# Tuning a nanobody against a LysR family regulator

The target is a LysR family transcriptional regulator from Pseudomonadota, possibly just one domain of it. The starting binder is a 121-residue nanobody that has no confidently predicted position on the target.

Target sequence: MENDPRLSLRLHFDSLTFGRGKADLLQAIAEEGSISAAGRRLGMSYRRAWALVEEMNRHFRAPLVESARGGAGGGGAGLTDLGRAVLGEYRALESLVRGAPQLAALRDMLARK

Starting nanobody: QVQLQESGGGVVGPGGSLRLACAFSGRTSGIFATAWFRQTPGEERDFVAAIFWSSRITSYGDFVEGRFTITRDNAKNTVNLQMNFLKPEDTADYYCAAVSRISLDEEEEYWGQGTQVTVSS

Structure prediction before any mutation:
């Protein structure tokens, strides 16, 4: 439906919060090949993008983002296998929630304009 | 608070090398990354390179083209930029910045005063 609600799915795992911002950054890094370029695309300062990468790399069992190897035009960044898996699982959770019949029920309970 | 001091700038010919150092003093807790930027008069600062302090992951600006290497030396408490195959286009003031976590959602930068690199024949 074109009027689906904006979903803000945020997961709290002890000392880590993982939500759309981190997922969008992982996706942008994968597509752009650079943390700085990914940040620019998302309207995010480079320092914020780096802080999110540092937080993720500290709190998962292995880094999600790594330096790109042997890249032409200088060094860059990309996702590790774990980074791709984390992004994939988060997007799957988003899809599961968006497909839930409870969303349609809630929309039917909203006041009509 | 943390103080940053750049050193290692100077004048070299095309194709030459320089090694810049960013030395940290004062309180460094909370710092998770150091970056180098460069600036020519009247222009915005260009991102050169960054290193995460713990993971040692690095990132470079596109114009670097594999010519520069950023490293952290824990023993000397410095972050260094090895600059090889220098071109006249690399002439600029070079600044280091430390990125610190202030709170869960906020970061702050601390800057050095800069060091001049001039590449001329």

Residues are numbered sequentially along each chain, without an antibody numbering scheme. All structures and outcomes here come from comparing computer predictions, and none is measured. Each variant is built on the current lead, the best design so far, and judged against it. Mutations are always in the nanobody.

1. What does F32L/A35G do in CDR1? It swaps an aromatic ring for leucine and removes a methyl group, at positions with no reliable contacts. Result: predicted affinity falls. The variant has no dependable pose either, so contacts cannot explain the difference.

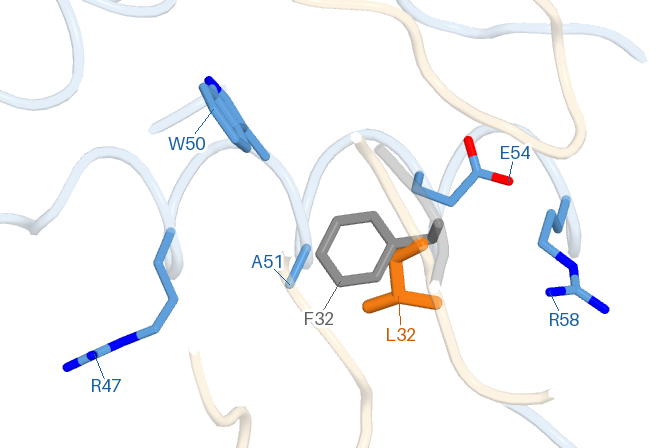
F32L near target R47, W50, A51 and E54, with the old side chain gray, the new one orange and target residues blue, as in all close-ups. Throughout, dashed lines are the polar contacts of just the one model drawn; some don't hold up in repeat predictions, and the text doesn't count them.

2. How does R101N fare in CDR3? A long, positive side chain with no known partner becomes a short, neutral amide. Result: the model predicts lower affinity. Placement stays uncertain, and the mutation is dropped.

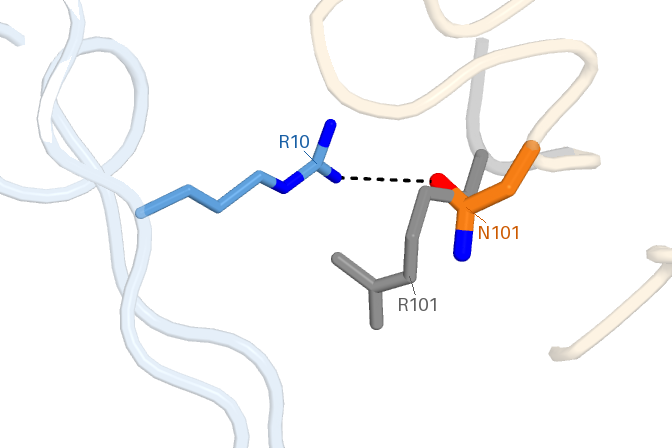
R101N near target R10, with the old binder laid onto the new pose.

3. What about F32V/S55R? This shrinks a CDR1 side chain and adds positive charge to CDR2, where neither original residue has trustworthy contacts. Result: predicted affinity goes down. No clear interface forms, and the two effects cannot be separated.

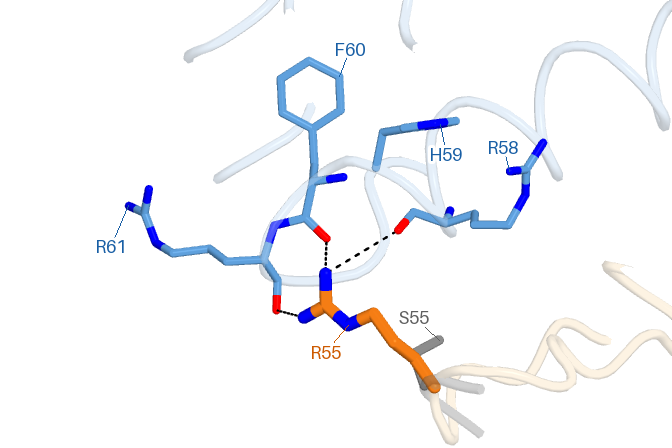
S55R near target R58, H59, F60 and R61, with the old binder laid onto the new pose.

4. What happens with F32Y/E107W? The CDR1 ring gains a hydroxyl and a CDR3 acid becomes a large aromatic, again with no established contacts to start from. Result: a fall in predicted affinity. The binding position remains unresolved, leaving no structural explanation.

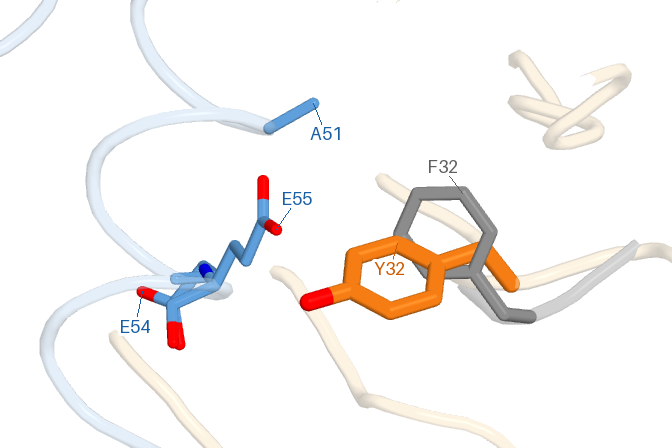
F32Y near target A51, E54 and E55, with the old binder laid onto the new pose.

5. How does I57Y/L104F compare? Aromatic rings replace aliphatic side chains in CDR2 and CDR3, whose partners are unknown. Result: predicted affinity drops. The added bulk brings no convincing pose, and the starting design remains the current lead.

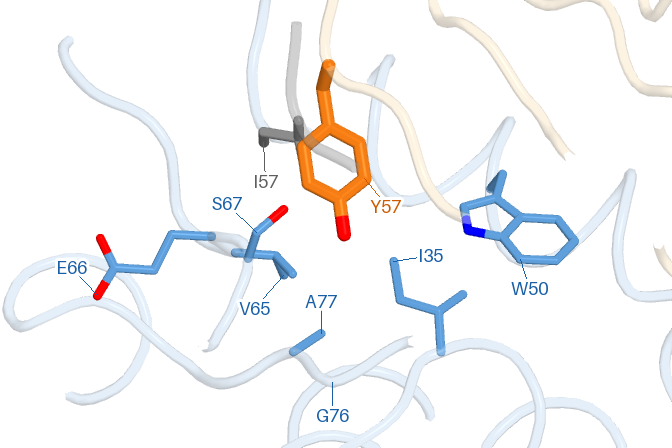
I57Y near target I35, W50, V65, E66 and S67.

6. What does V99L do? It adds one carbon to a hydrophobic CDR3 residue that has no assignable contacts. Result: predicted affinity rises sharply, and this variant becomes the current lead. The nanobody now has a confident pose, with L99 resting against Y46 and R47 on a target helix. Leucine reaches farther than valine, which probably lets it meet the tyrosine ring and the nonpolar stem of the arginine.

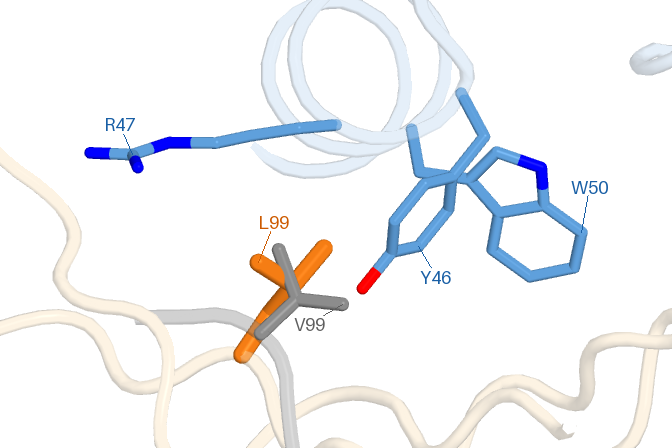
V99L with target Y46, R47 and W50.

7. How does R101W/E107Y change CDR3? Nanobody R101 forms a salt bridge with target E54 and lies against the like-charged target R58. Nanobody E107 touches target A51 and holds target R47 through a salt bridge and a backbone hydrogen bond. Result: predicted affinity falls. The tryptophan lies on target E54 and R58 and the tyrosine on A51, but the salt bridges and hydrogen bond are gone. Ring packing seems a poor substitute for charge pairing here, though either mutation could be responsible.

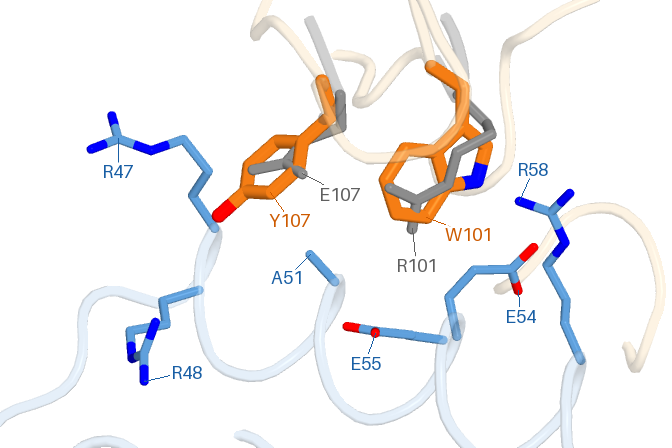
R101W/E107Y with target R47, A51, E54 and R58.

8. What comes of F52M/L104E? In CDR2, F52 lies against target W50, V53 and E54. In CDR3, L104 touches target S15 and makes a backbone hydrogen bond to target R58. Result: predicted affinity rises, and both mutations join the current lead. M52 keeps target W50 and V53, while E104 keeps only S15. Nearby, nanobody I57 reaches target I35 and nanobody T58 gains a backbone-to-backbone hydrogen bond with target G76, although nanobody S59 loses a hydrogen bond to target S36. Flexible methionine may let CDR2 settle better, but neither mutation is tested alone.

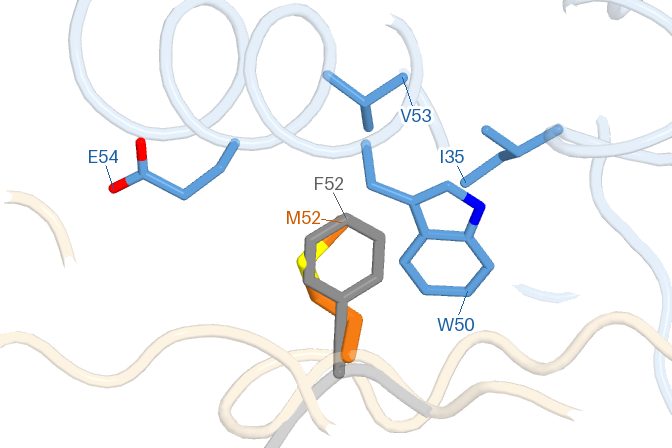
F52M with target I35, W50, V53 and E54.

9. What is the effect of M52G/E109W? M52 covers target W50 and V53, while E109 in CDR3 leans on target R47 and forms a salt bridge with it. Result: predicted affinity falls steeply, and the pose is no longer reliable. Glycine has no side chain to cover the hydrophobic patch and tryptophan cannot pair charges with arginine, so either loss could matter.

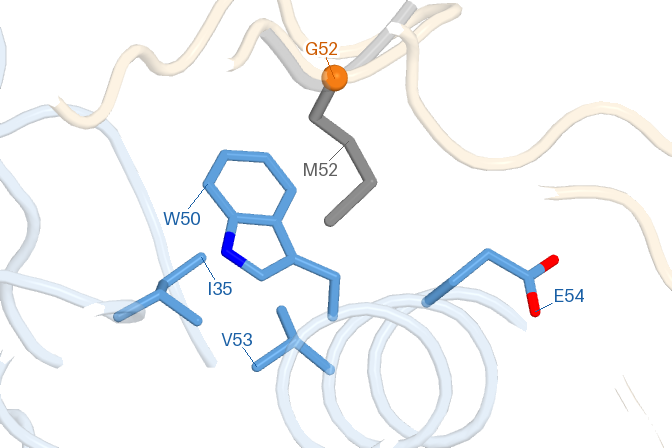
M52G with target I35, W50, V53 and E54, the variant laid onto the earlier design's pose.

10. How does CDR2 respond to M52L/T58E? Alongside M52 on target W50 and V53, nanobody T58 bonds through its backbone to target G76. Result: a large fall in predicted affinity. L52 keeps target W50 but misses V53, and the new glutamate only grazes target S67, G75 and G76, without the backbone bond. Nanobody D62 also loses its salt bridge to target R40, while nanobody D105 gains one to target R48. The binder appears to shift, and either mutation could be the cause.

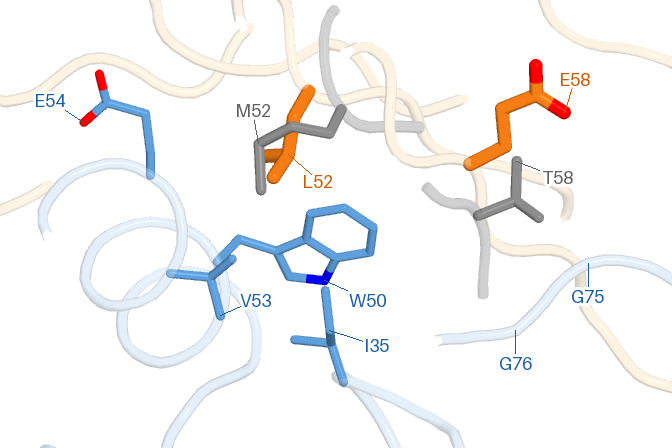
M52L/T58E with target W50, V53, G75 and G76.

11. What does A35I/L99P do around target Y46? Nanobody A35 and L99 both touch that tyrosine, and L99 also meets target R47. Result: predicted affinity is much lower. The isoleucine still touches target Y46, but P99 retains only R47. Nanobody E107 loses its bonds to target R47, and nanobody T58 its bond to target G76. Proline may be too short or may distort CDR3, and isoleucine may crowd the tyrosine.

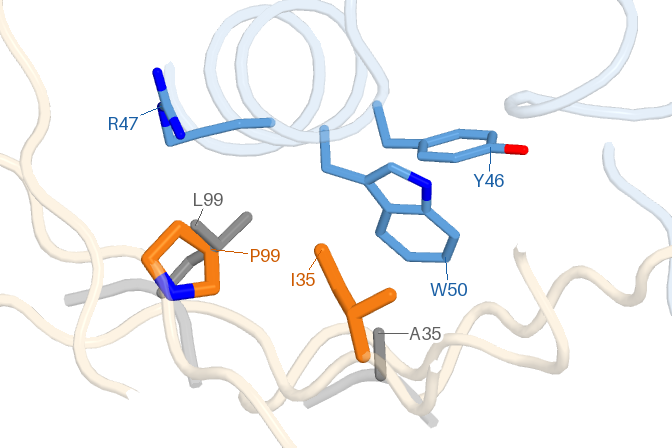
A35I/L99P with target Y46, R47 and W50.

12. What happens with R101I alone? In the current lead, R101 pairs with target E54 and hydrogen-bonds to the backbone of target A51, while sitting near the positive target R58. Result: predicted affinity falls a long way. I101 merely brushes target R58, and CDR2 loses contacts with target I35, S36 and G76. The arginine's reach and polar bonds apparently outweigh any repulsion, and may help hold the whole binder in position.

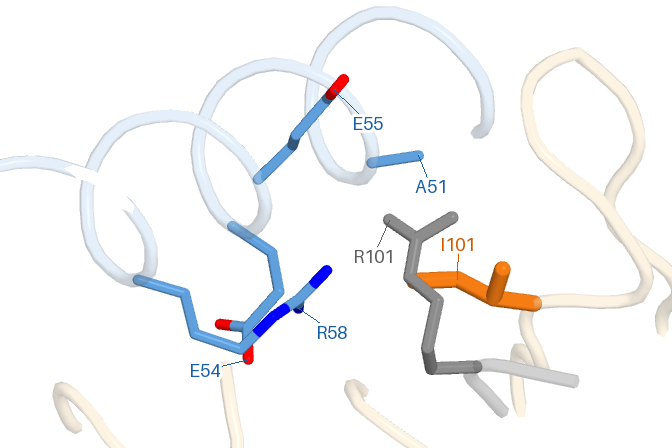
R101I with target A51, E54, E55 and R58.

13. How does the polar pair S55D/L99N fare? Nanobody S55 hardly reaches target S67, whereas L99 sits against target Y46 and R47. Result: predicted affinity drops sharply. Yet D55 gains hydrogen bonds with target N57 and S67, and N99 keeps both neighbors while hydrogen-bonding to target Y46. Nanobody E107, however, loses its salt bridge to target R47. Polar groups must shed water to enter an interface, so these new bonds may not repay the loss of leucine, though D55 could share the blame.

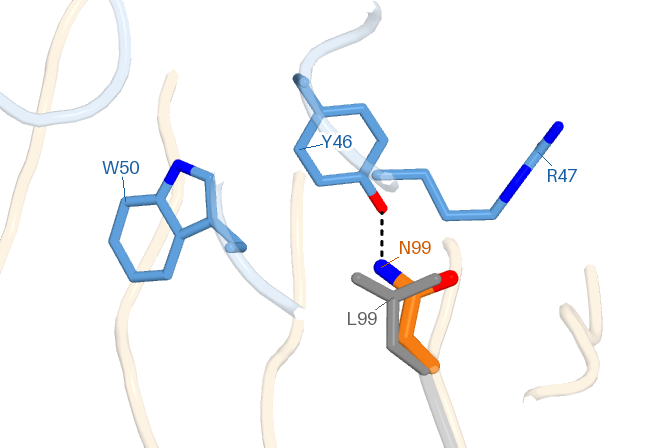
L99N with target Y46, R47 and W50.

14. What does S55P do? It puts proline into CDR2 where serine makes only a glancing contact with target S67. Result: predicted affinity rises, and S55P is carried into the current lead. P55 only skims target N57 and V65, so its own contacts explain little. Nanobody S59 now meets target W50, and R101 lies against target R58 while losing its hydrogen bond to target A51. The benefit may come from a small adjustment in how the loops sit.

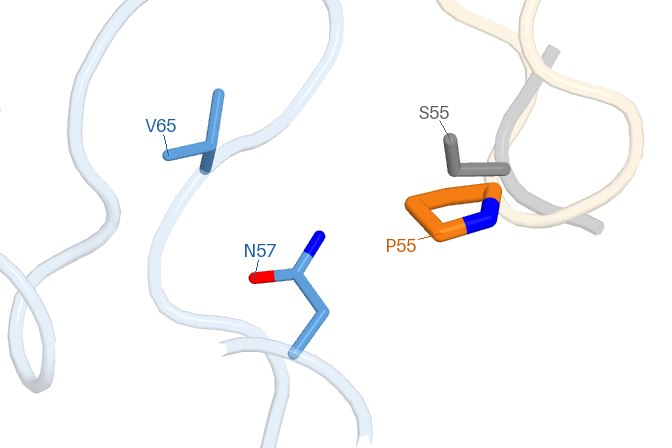
S55P with target N57 and V65.

15. What about S59V/E107G? Nanobody S59 in CDR2 hydrogen-bonds to target S34 and the backbone of I35 and S36, and also touches S36 and W50. E107 bonds to target R47 and touches A51. Result: predicted affinity falls heavily, and no dependable pose remains. Valine lacks serine's hydroxyl and glycine lacks glutamate's charge, so the variant probably removes polar anchors from both loops at once.

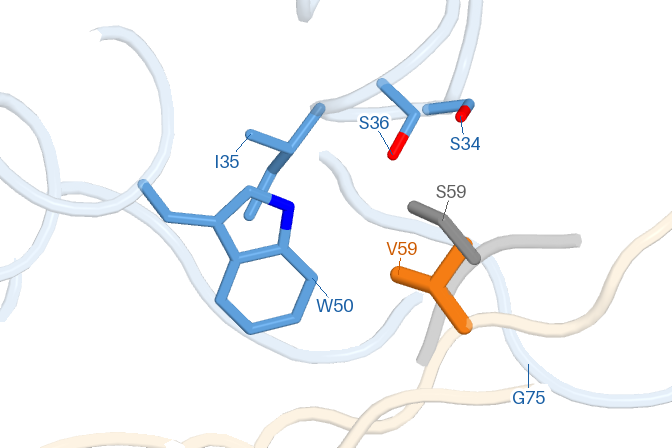
S59V with target S34, I35, S36 and W50.

16. How does P55M compare? It places a long, flexible side chain where proline just skims target N57 and V65. Result: predicted affinity is about the same, so P55 stays. M55 reaches target P63 and E66, and nanobody I57 meets target S67, but nanobody S59 leaves target W50. These changes may cancel out, and proline's rigidity does not seem essential.

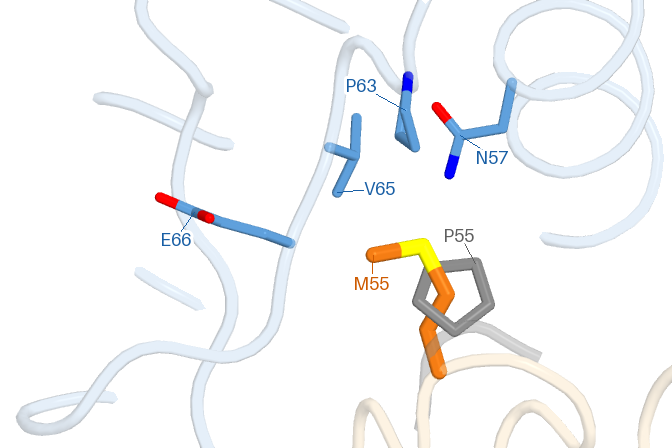
P55M with target N57, P63, V65 and E66.

17. What does A33M do in CDR1? The alanine is in only faint contact with target Y46 and W50. Result: predicted affinity holds roughly level, and the current lead stands. M33 lies against both rings, and nanobody E109 gains a hydrogen bond to target Y46, but nanobody A35 and A50 lose touch with that tyrosine. The larger side chain seems to trade existing contacts for new ones.

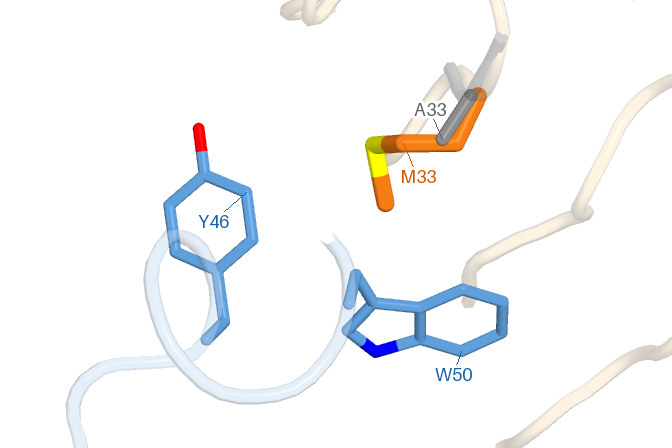
A33M with target Y46 and W50.

18. What does F32Y do by itself? The phenylalanine rests on target A51 and E54, and the mutation adds just a hydroxyl. Result: predicted affinity falls. Y32 keeps the same partners, but nanobody E107 loses its salt bridge to target R47 and its contact with A51, ending up near the negative target E54. The hydroxyl may nudge this neighbor into a less favorable spot.

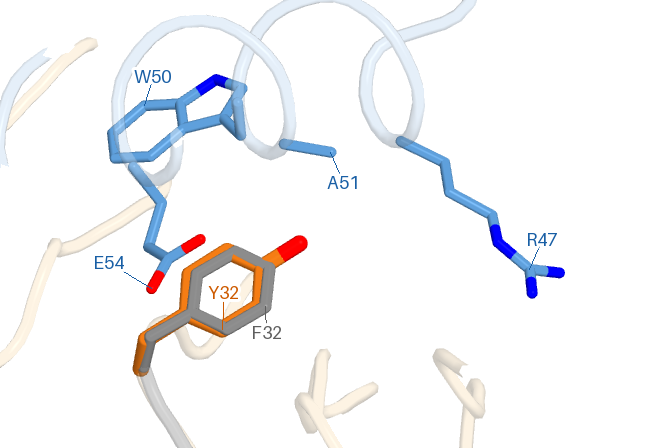
F32Y with target R47, W50, A51 and E54.

The best design overall is variant 14, which carries F52M/S55P/V99L/L104E. It has a confidently modeled interface and far higher predicted affinity than the start.

Final nanobody: QVQLQESGGGVVGPGGSLRLACAFSGRTSGIFATAWFRQTPGEERDFVAAIMWSPRITSYGDFVEGRFTITRDNAKNTVNLQMNFLKPEDTADYYCAALSRISEDEEEEYWGQGTQVTVSS

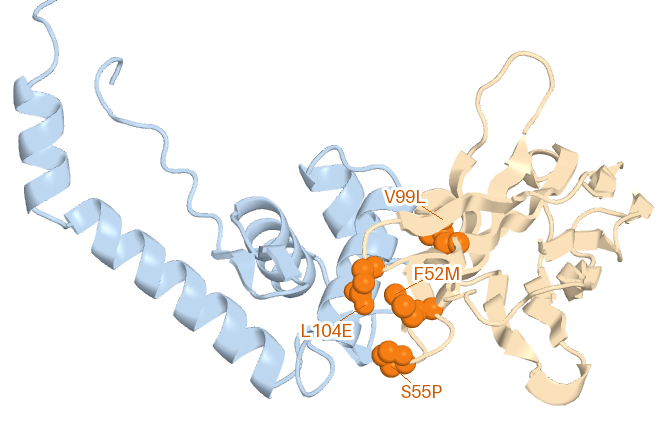
The final complex, with the target pale blue, the nanobody pale orange and side chains that differ from the start as orange spheres.

So what does this target want? The predictions favor hydrophobic cover for the helix carrying target Y46, W50 and V53. Leucine at nanobody position 99 has the clearest support, helped at target Y46 by nanobody A35, F37, F47 and A50. Methionine at 52 covers target W50 and V53, although its benefit is seen only together with L104E. Plain phenylalanine is preferred over tyrosine at 32.

Around this core, the models favor matched charges. Nanobody R101 pairs with target E54, E107 with target R47 and D62 with target R40. In the final model, nanobody E104 also pairs with target R58 and hydrogen-bonds to target H59. CDR2 adds close-fitting contacts: I57 against target I35, V65, E66 and A77, the T58 backbone with target G76, and the small, polar S59 with target S34 to S36.

Nanobody positions 33 and 55 have some latitude, as both accept methionine with no predicted gain. The predictions argue against replacing R101 with an uncharged residue, and against combinations that remove the acids at 107 or 109, strip the side chain from 52, or put proline or asparagine at 99. They give little reward for new contacts that come at the expense of these anchors.